# Shaping a minibinder against a GIY-YIG domain-containing protein

Our target is a GIY-YIG domain-containing protein: MRYSYVYILTNEINTVLYIGVTDNLIKRIYQHKMKVVSGFTSKYNVNKLVYYEIYEDIIEAIKREKQLKNWHREWKINLIKRNNPDFNDLHDSLL

We start from this 86-residue minibinder: PSKLETKAFNKLLDILMVESNKFLKKDGSKEAQIKINKAEDEVFDLFAERMGALMAATGGESEEDEAAADAILAALKKEFKKLLAQ

Folding the sequences together gives this model.
């Protein structure tokens, strides 16, 4: 079974949130951490994985991504804190 | 966002966490987590719809508005449990 993921990245001091969708979470987070070129993620070093959800269908993951992108920042922060109050990087737990 | 909406949202997160943990204790599989994710997405959409209607109708500043928000949350808890039972 190939899963789809909705994920949230933040920077070291937890001030910027980036929301994405992927069918390979481990690879995608690695790509974010290795990026050195210009762009939103590289400009702010937004590469710490603080939240993710698993789905069977990419369409459901995209629907969730759109929902999260429309949320107030405080609501996204509180969603993250539900299971990751210290904003730990979850990437190592995936390996 | 208004204080009422944010307070109601935080209460919803707590409700969903408690009910999700009960469900996962019985079945910790990826399938169970996917079912929870889909049910939560539906409930968040309903929350946005119903709280939006409440705020538009009342402005969200009174004690009656807080009681109405709590009634919305109670209904959403029931809907979440129903979605997980399917």
């Amino acid at each position: 079974m190939r899963y789809s993921y909705v994920y949230i990245l933040t920077n070291e001091i937890n001030t910027v949130l980036y929301i994405g969708v992927t069918d390979n979470l481990i690879k995608r987070i690695y790509q974010h951490k290795m990026k050195v070129v210009s762009g939103f993620t590289s400009k702010y070093n937004v590469n710490k994985l603080v939240y993710y959800e698993i789905y069977e269908d990419i369409i459901e993951a995209i629907k969730r991504e759109k929902q999260l992108k429309n949320w107030h920042r405080e609501w996204k922060i509180n969603l993250i804190k539900r299971n990751n109050p210290d904003f730990n990087d979850l990437h190592d737990s995936l390996l | 966002p208004s204080k009422l909406e944010t307070k109601a949202f935080n209460k919803l997160l707590d409700i969903l966490m408690v009910e999700s943990n009960k469900f996962l204790k019985k079945d910790g599989s990826k399938e169970a987590q996917i079912k929870i994710n889909k049910a939560e997405d539906e409930v968040f959409d309903l929350f946005a719809e119903r709280m939006g209607a409440l705020m538009a109708a009342t402005g969200g500043e009174s004690e009656e508005d807080e009681a109405a928000a709590d009634a919305i949350l109670a209904a959403l808890k029931k809907e979440f449990k129903k979605l997980l039972a399917q």

Let's walk across the site. At one end, the target's Trp71, Trp75 and Leu79 offer a hydrophobic surface, bordered by His72, Asn78 and Arg82. The binder's first helix lies here. Its second helix reaches from those tryptophans, past the target's polar Lys63, Arg64 and Gln67, to a patch formed by Tyr3, Ile54, Tyr55 and Glu56.

Every structure I describe, and every verdict on binding, is computed rather than measured.

## Trial 1: F9L + E31P

The binder's Phe9 rests against target Trp71 and Trp75, while its Glu31 grazes target Tyr3. Relative to the running best, our starting design, the pair is predicted to bind worse, so we leave it behind. No reliable bound arrangement emerges. Leucine may fit the tryptophans poorly, or proline may disturb the second helix.

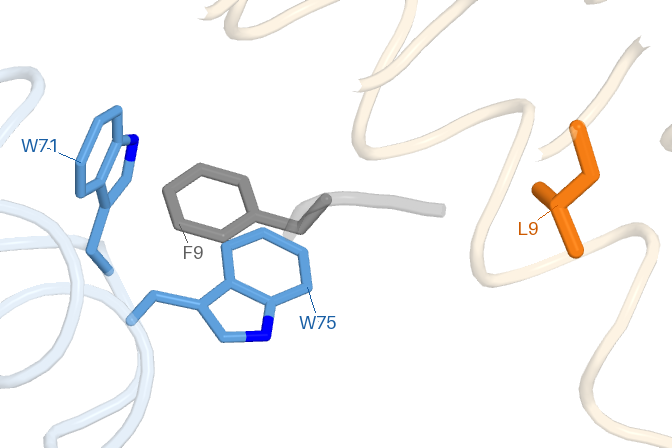
F9L laid onto the earlier pose beside Trp71 and Trp75, with the old side chain gray, the new one orange and target residues blue. Here and below, any dashes link polar atoms that lie close in one sampled model; the text follows the consensus of the predictions, so the two can differ.

## Trial 2: E31S

Now only Glu31 changes, where the binder brushes target Tyr3. The predicted consequence is that binding improves, and E31S joins the running best. Serine makes no lasting contact, so the benefit may come from removing a negative charge near target Glu56.

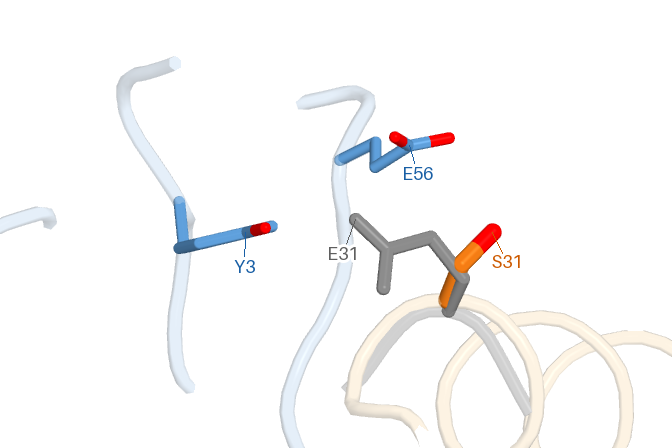
E31S, with target Tyr3 and Glu56.

## Trial 3: F9Y

This mutation adds a hydroxyl to binder Phe9, the ring against target Trp71 and Trp75. Here's my read: a large loss in predicted affinity. The model cannot place the binder with confidence. I suspect this hydrophobic spot has neither room nor a hydrogen-bonding partner for the hydroxyl.

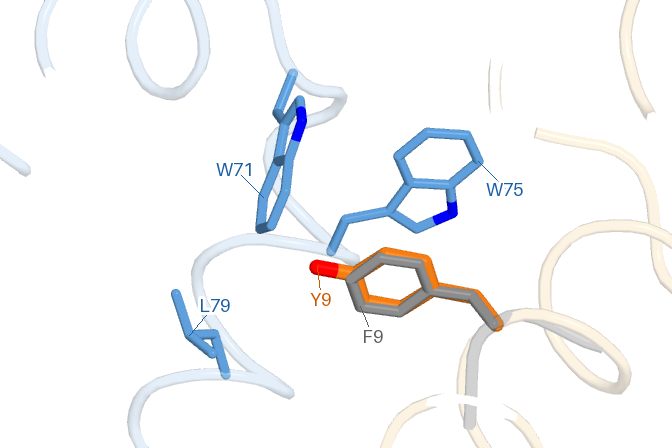
F9Y laid onto the earlier pose, with target Trp71, Trp75 and Leu79.

## Trial 4: F44S

On the binder's second helix, Phe44 leans on target Arg64 and Trp71. Applied to the running best, F44S strongly disfavors modelled binding. We get no trustworthy pose, but small, polar serine presumably cannot cover the surface that the ring does.

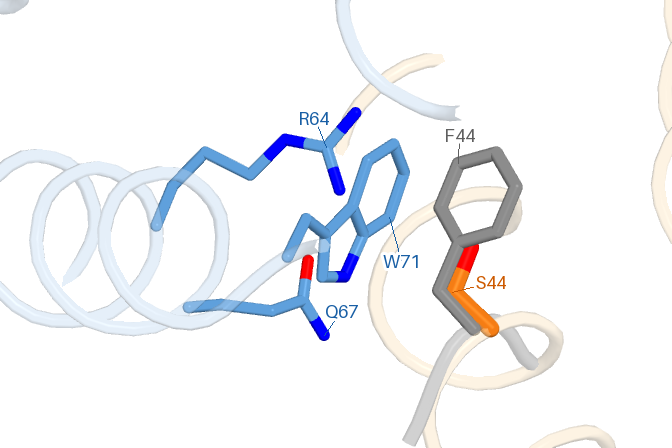
F44S, with target Arg64, Gln67 and Trp71.

## Trial 5: K30I + D41N

Binder Lys30 lies against target Tyr3 and Ile54, and binder Asp41 hydrogen-bonds to target Gln67. Predicted binding with this pair improves greatly, and both mutations carry forward.

Ile30 touches only Tyr3. Asn41 keeps a backbone hydrogen bond with Gln67, gains hydrogen bonds to target Tyr55 and Arg64, and nestles against that arginine. An amide can both donate and accept, and being neutral it may sit more comfortably near the target's Glu53 and Glu60. Still, we can't divide the credit between the two mutations.

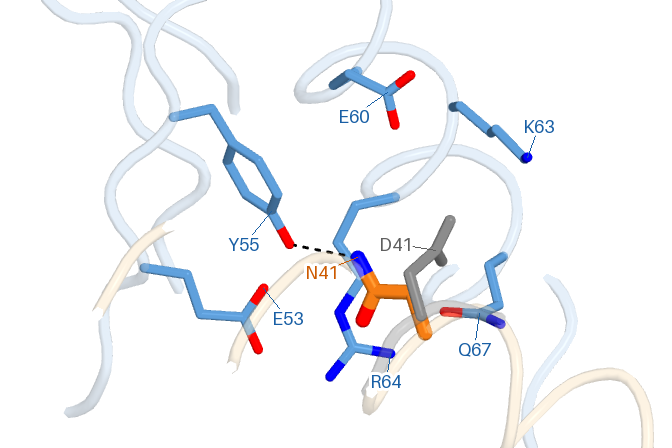
D41N, with target residues including Tyr55, Arg64 and Gln67.

## Trial 6: E5W + F9Y

The binder's Glu5 touches target Trp75, and its Phe9 meets both tryptophans. Relative to the running best, this pair is expected to bind far worse. Its placement is uncertain. F9Y could explain the loss by itself, so we learn little about tryptophan at position 5.

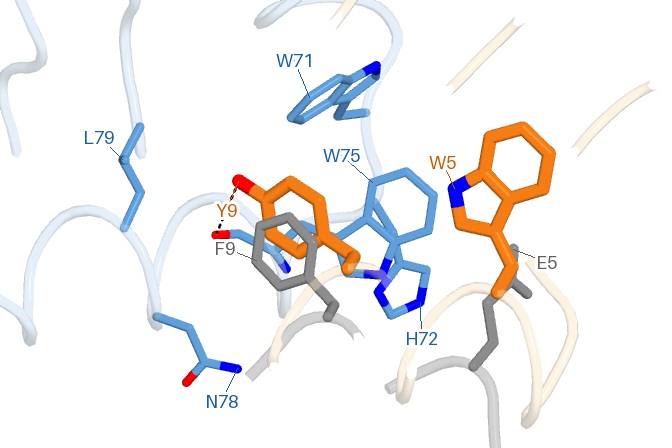
E5W + F9Y, with target residues including Trp71, His72 and Trp75.

## Trial 7: L13A

Binder Leu13 sits among target Asn78, Leu79 and Arg82. The computed consequence of trimming it is that binding worsens sharply. Ala13 makes only a backbone hydrogen bond with Arg82. Elsewhere, binder Glu5 leaves target Trp75, and binder Phe44 leaves target Arg64. Leucine's bulk probably helps seat both helices.

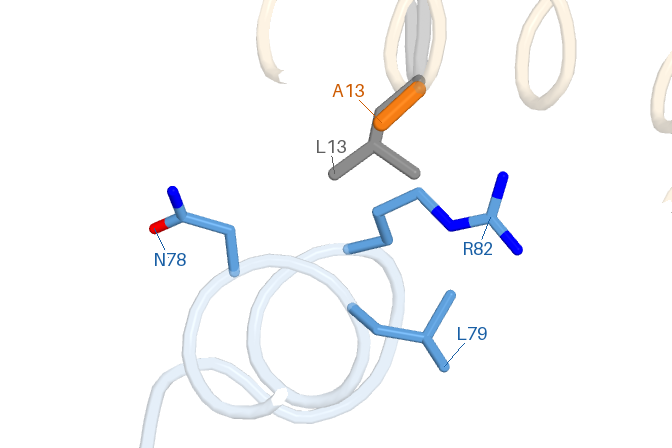
L13A, with target Asn78, Leu79 and Arg82.

## Trial 8: E5D + F44L

Binder Glu5 contacts target Trp75, while binder Phe44 spans target Arg64 and Trp71. My read on this pair is a large drop in predicted affinity. Asp5 still reaches Trp75, and binder Thr6 gains a hydrogen bond to it, but Leu44 holds only Trp71. Losing Arg64 is a plausible cause, though the mutations aren't separated.

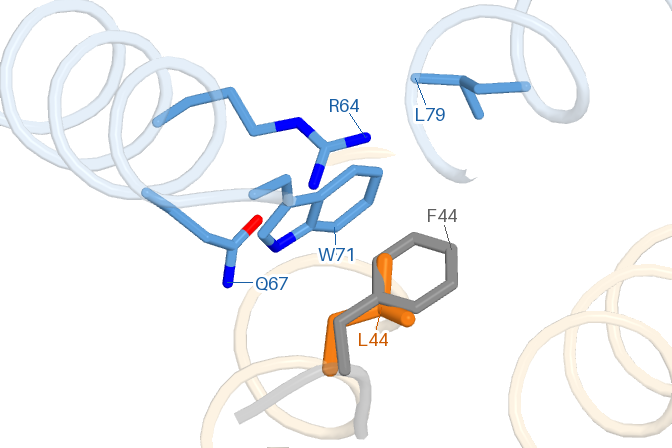
F44L, with target Arg64, Gln67, Trp71 and Leu79.

## Trial 9: S31K

The binder's Ser31 has no stable partner on the target. Applied to the running best, S31K favors predicted binding, and we keep it. Lys31 forms a salt bridge with target Glu56, and binder Leu13 gains a backbone hydrogen bond with target Arg82. The progression from acidic to neutral to basic suggests that charge is what matters here.

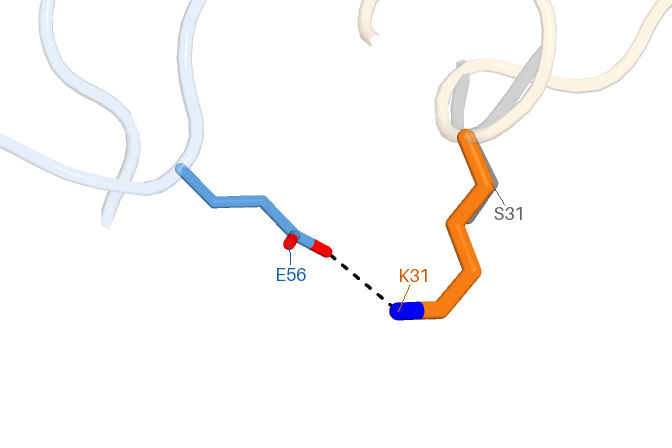
S31K, with target Glu56.

## Trial 10: I34V

Binder Ile34 tucks against target Tyr3, Ile54, Tyr55 and Glu56. Modelled binding with I34V worsens. Valine loses Tyr3 while keeping the others, and binder Leu13's backbone hydrogen bond disappears too. Isoleucine's extra carbon seems to supply the reach needed to cover this patch.

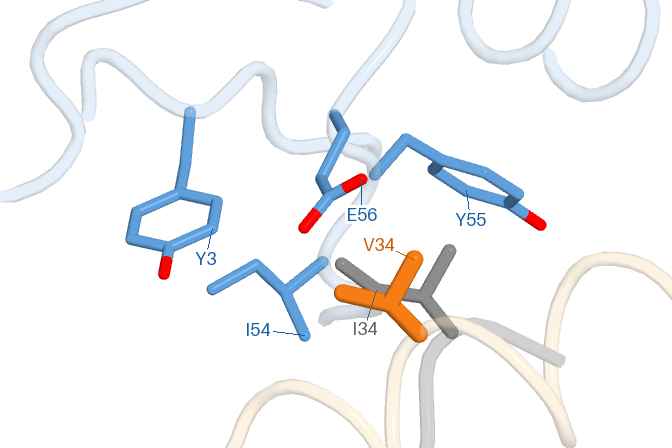
I34V, with target Tyr3, Ile54, Tyr55 and Glu56.

## Trial 11: F9M + L16I

The binder's Phe9 lies against the target's tryptophans, and its Leu16 skims target Arg82. Relative to the running best, the pair is predicted to bind much worse.

Both new residues keep those partners, although binder Lys38 slips off target Tyr55 and binder Glu40 approaches the like-charged target Glu53. Flexible methionine may be a poor substitute for a flat ring, or beta-branched isoleucine may strain the helix.

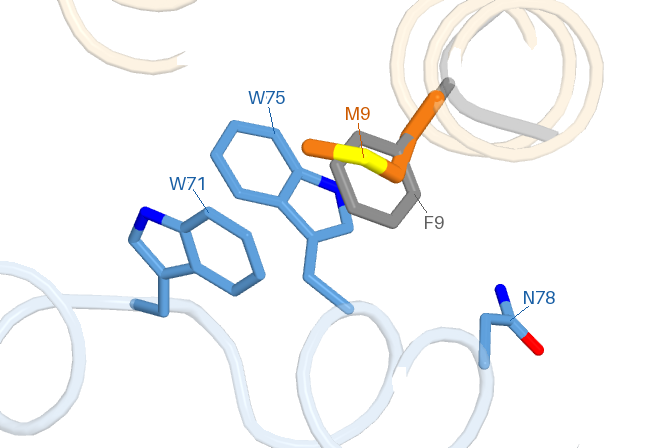
F9M, with target Trp71, Trp75 and Asn78.

## Trial 12: K31E + E42Q

Both binder residues form salt bridges, Lys31 with target Glu56 and Glu42 with target Lys63. As for the consequences, predicted binding worsens. Both bridges vanish: Glu31 only brushes target Tyr3 and Glu56, and Gln42 finds no lasting partner. That fits a preference for complementary charges, without telling us what each bridge is worth.

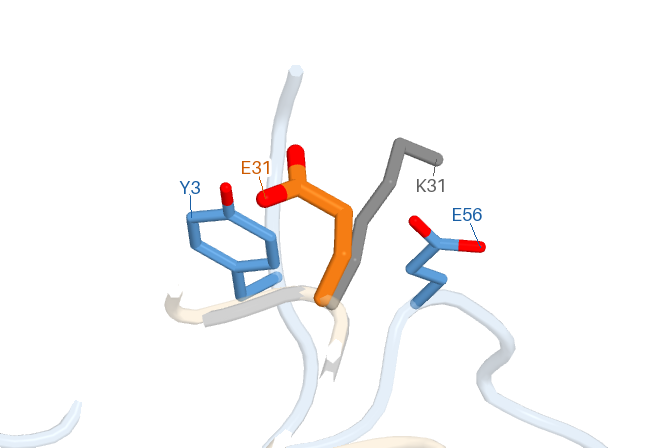
K31E, with target Tyr3 and Glu56.

## Trial 13: L16I + F44I

Binder Leu16 lightly touches target Arg82, and binder Phe44 covers target Arg64 and Trp71. Here's my read: a large loss in computed affinity. Ile16 stays marginal, Ile44 keeps only Trp71, and binder Leu13 loses hold of Arg82. As with leucine, an aliphatic residue at 44 seems too short to reach Arg64, though L16I may contribute.

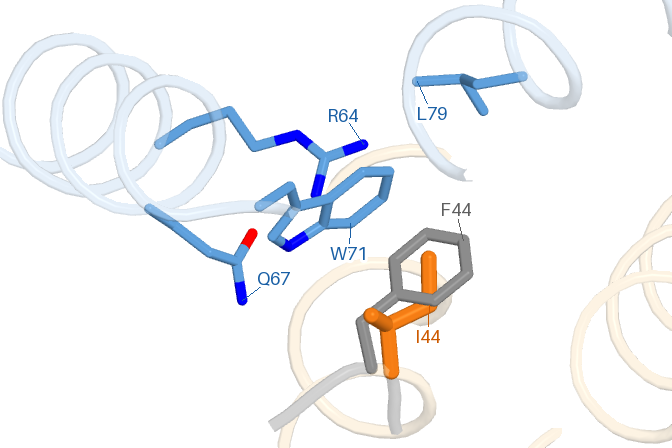
F44I, with target Arg64, Gln67, Trp71 and Leu79.

## Trial 14: L13S + K38N

Binder Leu13 engages target Asn78, Leu79 and Arg82, while binder Lys38 lies along target Tyr55 and Glu60. Applied to the running best, the pair heavily disfavors predicted binding. No convincing complex emerges. Shorter, polar side chains probably give up packing on both helices at once.

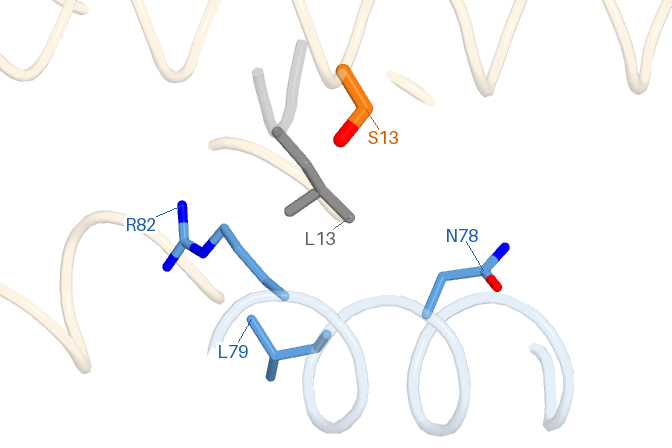
L13S laid onto the earlier pose, with target Asn78, Leu79 and Arg82.

## Trial 15: F9Y + L13F

These binder residues sit a turn apart, Phe9 on the target's tryptophans and Leu13 on its Asn78, Leu79 and Arg82. Expected binding with both enlarged worsens greatly. The pose is unresolved. Phenylalanine might crowd position 13, but with F9Y present we cannot tell.

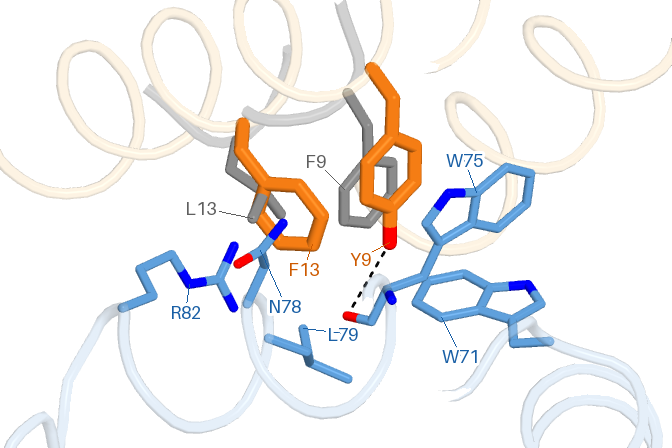
F9Y + L13F, with target Trp71, Trp75, Asn78, Leu79 and Arg82.

## Trial 16: D45H

Binder Asp45 hydrogen-bonds to target Gln67. Relative to the running best, D45H is predicted to bind far worse. There is no dependable pose to inspect. The bulkier histidine may disrupt that bond, and it also removes a negative charge near target Lys63.

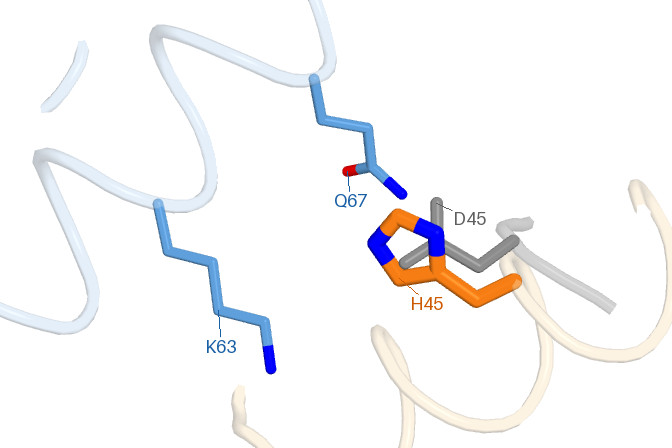
D45H laid onto the earlier pose, with target Lys63 and Gln67.

## Trial 17: L13A

With Lys31 now in the binder, alanine again replaces its Leu13, the neighbor of target Asn78, Leu79 and Arg82. The predicted consequence is much weaker binding. Ala13 keeps both the backbone hydrogen bond and packing with Arg82 but loses Asn78 and Leu79, while binder Phe44 parts from target Arg64. Holding Arg82 alone appears insufficient.

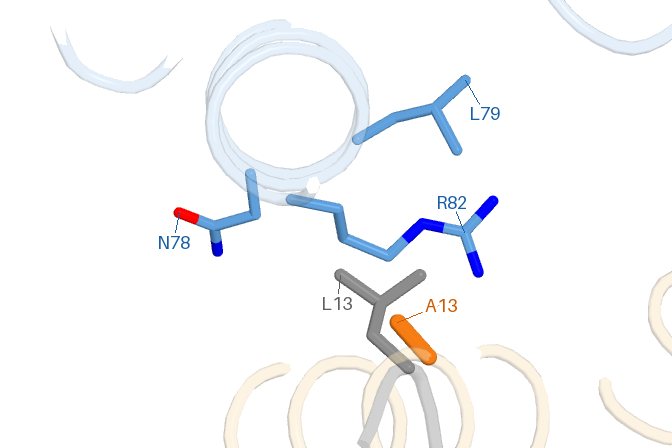
L13A, with target Asn78, Leu79 and Arg82.

## Trial 18: F9K

Here lysine replaces binder Phe9 against target Trp71 and Trp75. My read is a steep fall in predicted affinity. Lys9 retains only Trp75, binder Leu13 loses target Arg82, and binder Glu40 gains a salt bridge to target Arg64 but also nears target Glu53. Putting a charge in this hydrophobic spot is probably costly and may shift the whole interface.

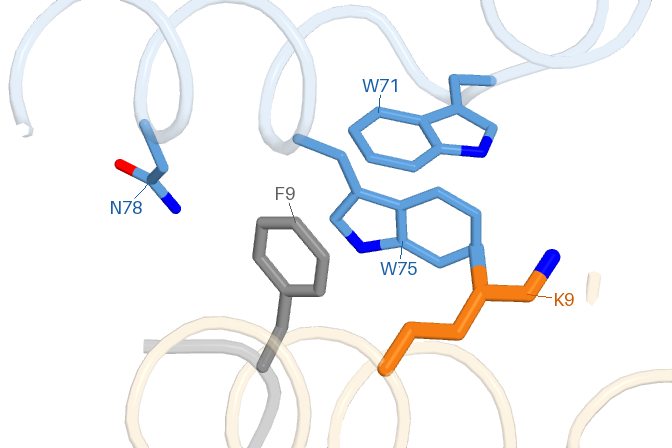
F9K, with target Trp71, Trp75 and Asn78.

## Trial 19: P1V

Pro1, at the binder's tip, rests on target His72. Applied to the running best, P1V strongly disfavors computed binding. Valine still touches His72, so the local contacts don't explain the result. Farther away, binder Lys38 loses target Tyr55 and binder Glu40 nears target Glu53, which may reflect a change in seating.

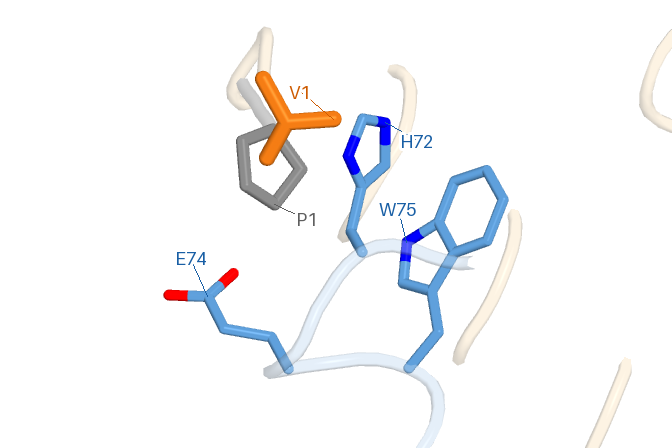
P1V, with target His72, Glu74 and Trp75.

## What this target wants

The best design overall comes from trial 9 and differs from the start by K30I + E31K + D41N: PSKLETKAFNKLLDILMVESNKFLKKDGSIKAQIKINKAENEVFDLFAERMGALMAATGGESEEDEAAADAILAALKKEFKKLLAQ

Its interface is confidently modelled, and it is predicted to bind far better than the starting design.

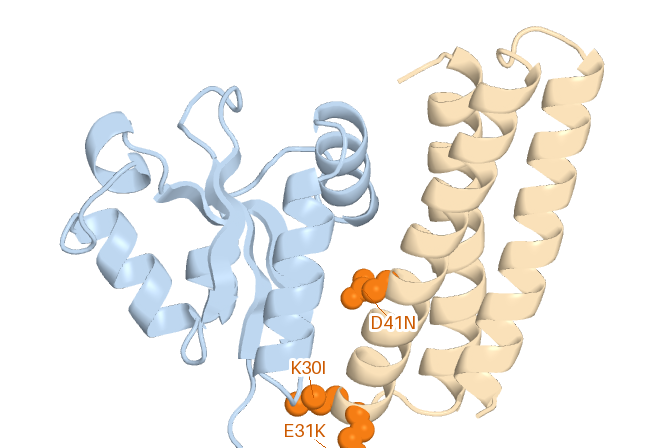
The final complex, with the target pale blue, the binder pale orange and side chains that differ from the start as orange spheres.

So what should you take home? The predictions favor a hydrophobic center built from three binder residues: Phe9 against target Trp71 and Trp75, Leu13 against target Asn78, Leu79 and Arg82, and Phe44 across target Arg64 and Trp71. They also prefer the binder's Ile34 for its reach to target Tyr3, and its Pro1 for reasons that remain unclear.

Around that center, they favor matched polar groups: a positive charge at binder position 31 facing target Glu56, and aspartate at 45 facing target Gln67. The binder's Asn41, hydrogen-bonding to target Tyr55 and Arg64, is favored together with Ile30. Keeping binder Glu42 opposite target Lys63 looks sensible, though it is never changed alone.

Finally, the predictions argue against a hydroxyl or a positive charge at binder position 9, smaller side chains at 13, 34 or 44, and an acid at 31. Even hydrophobic substitutes at 9 and 44 fare poorly, always alongside a second mutation, which suggests that this target wants the flat phenylalanine ring at both.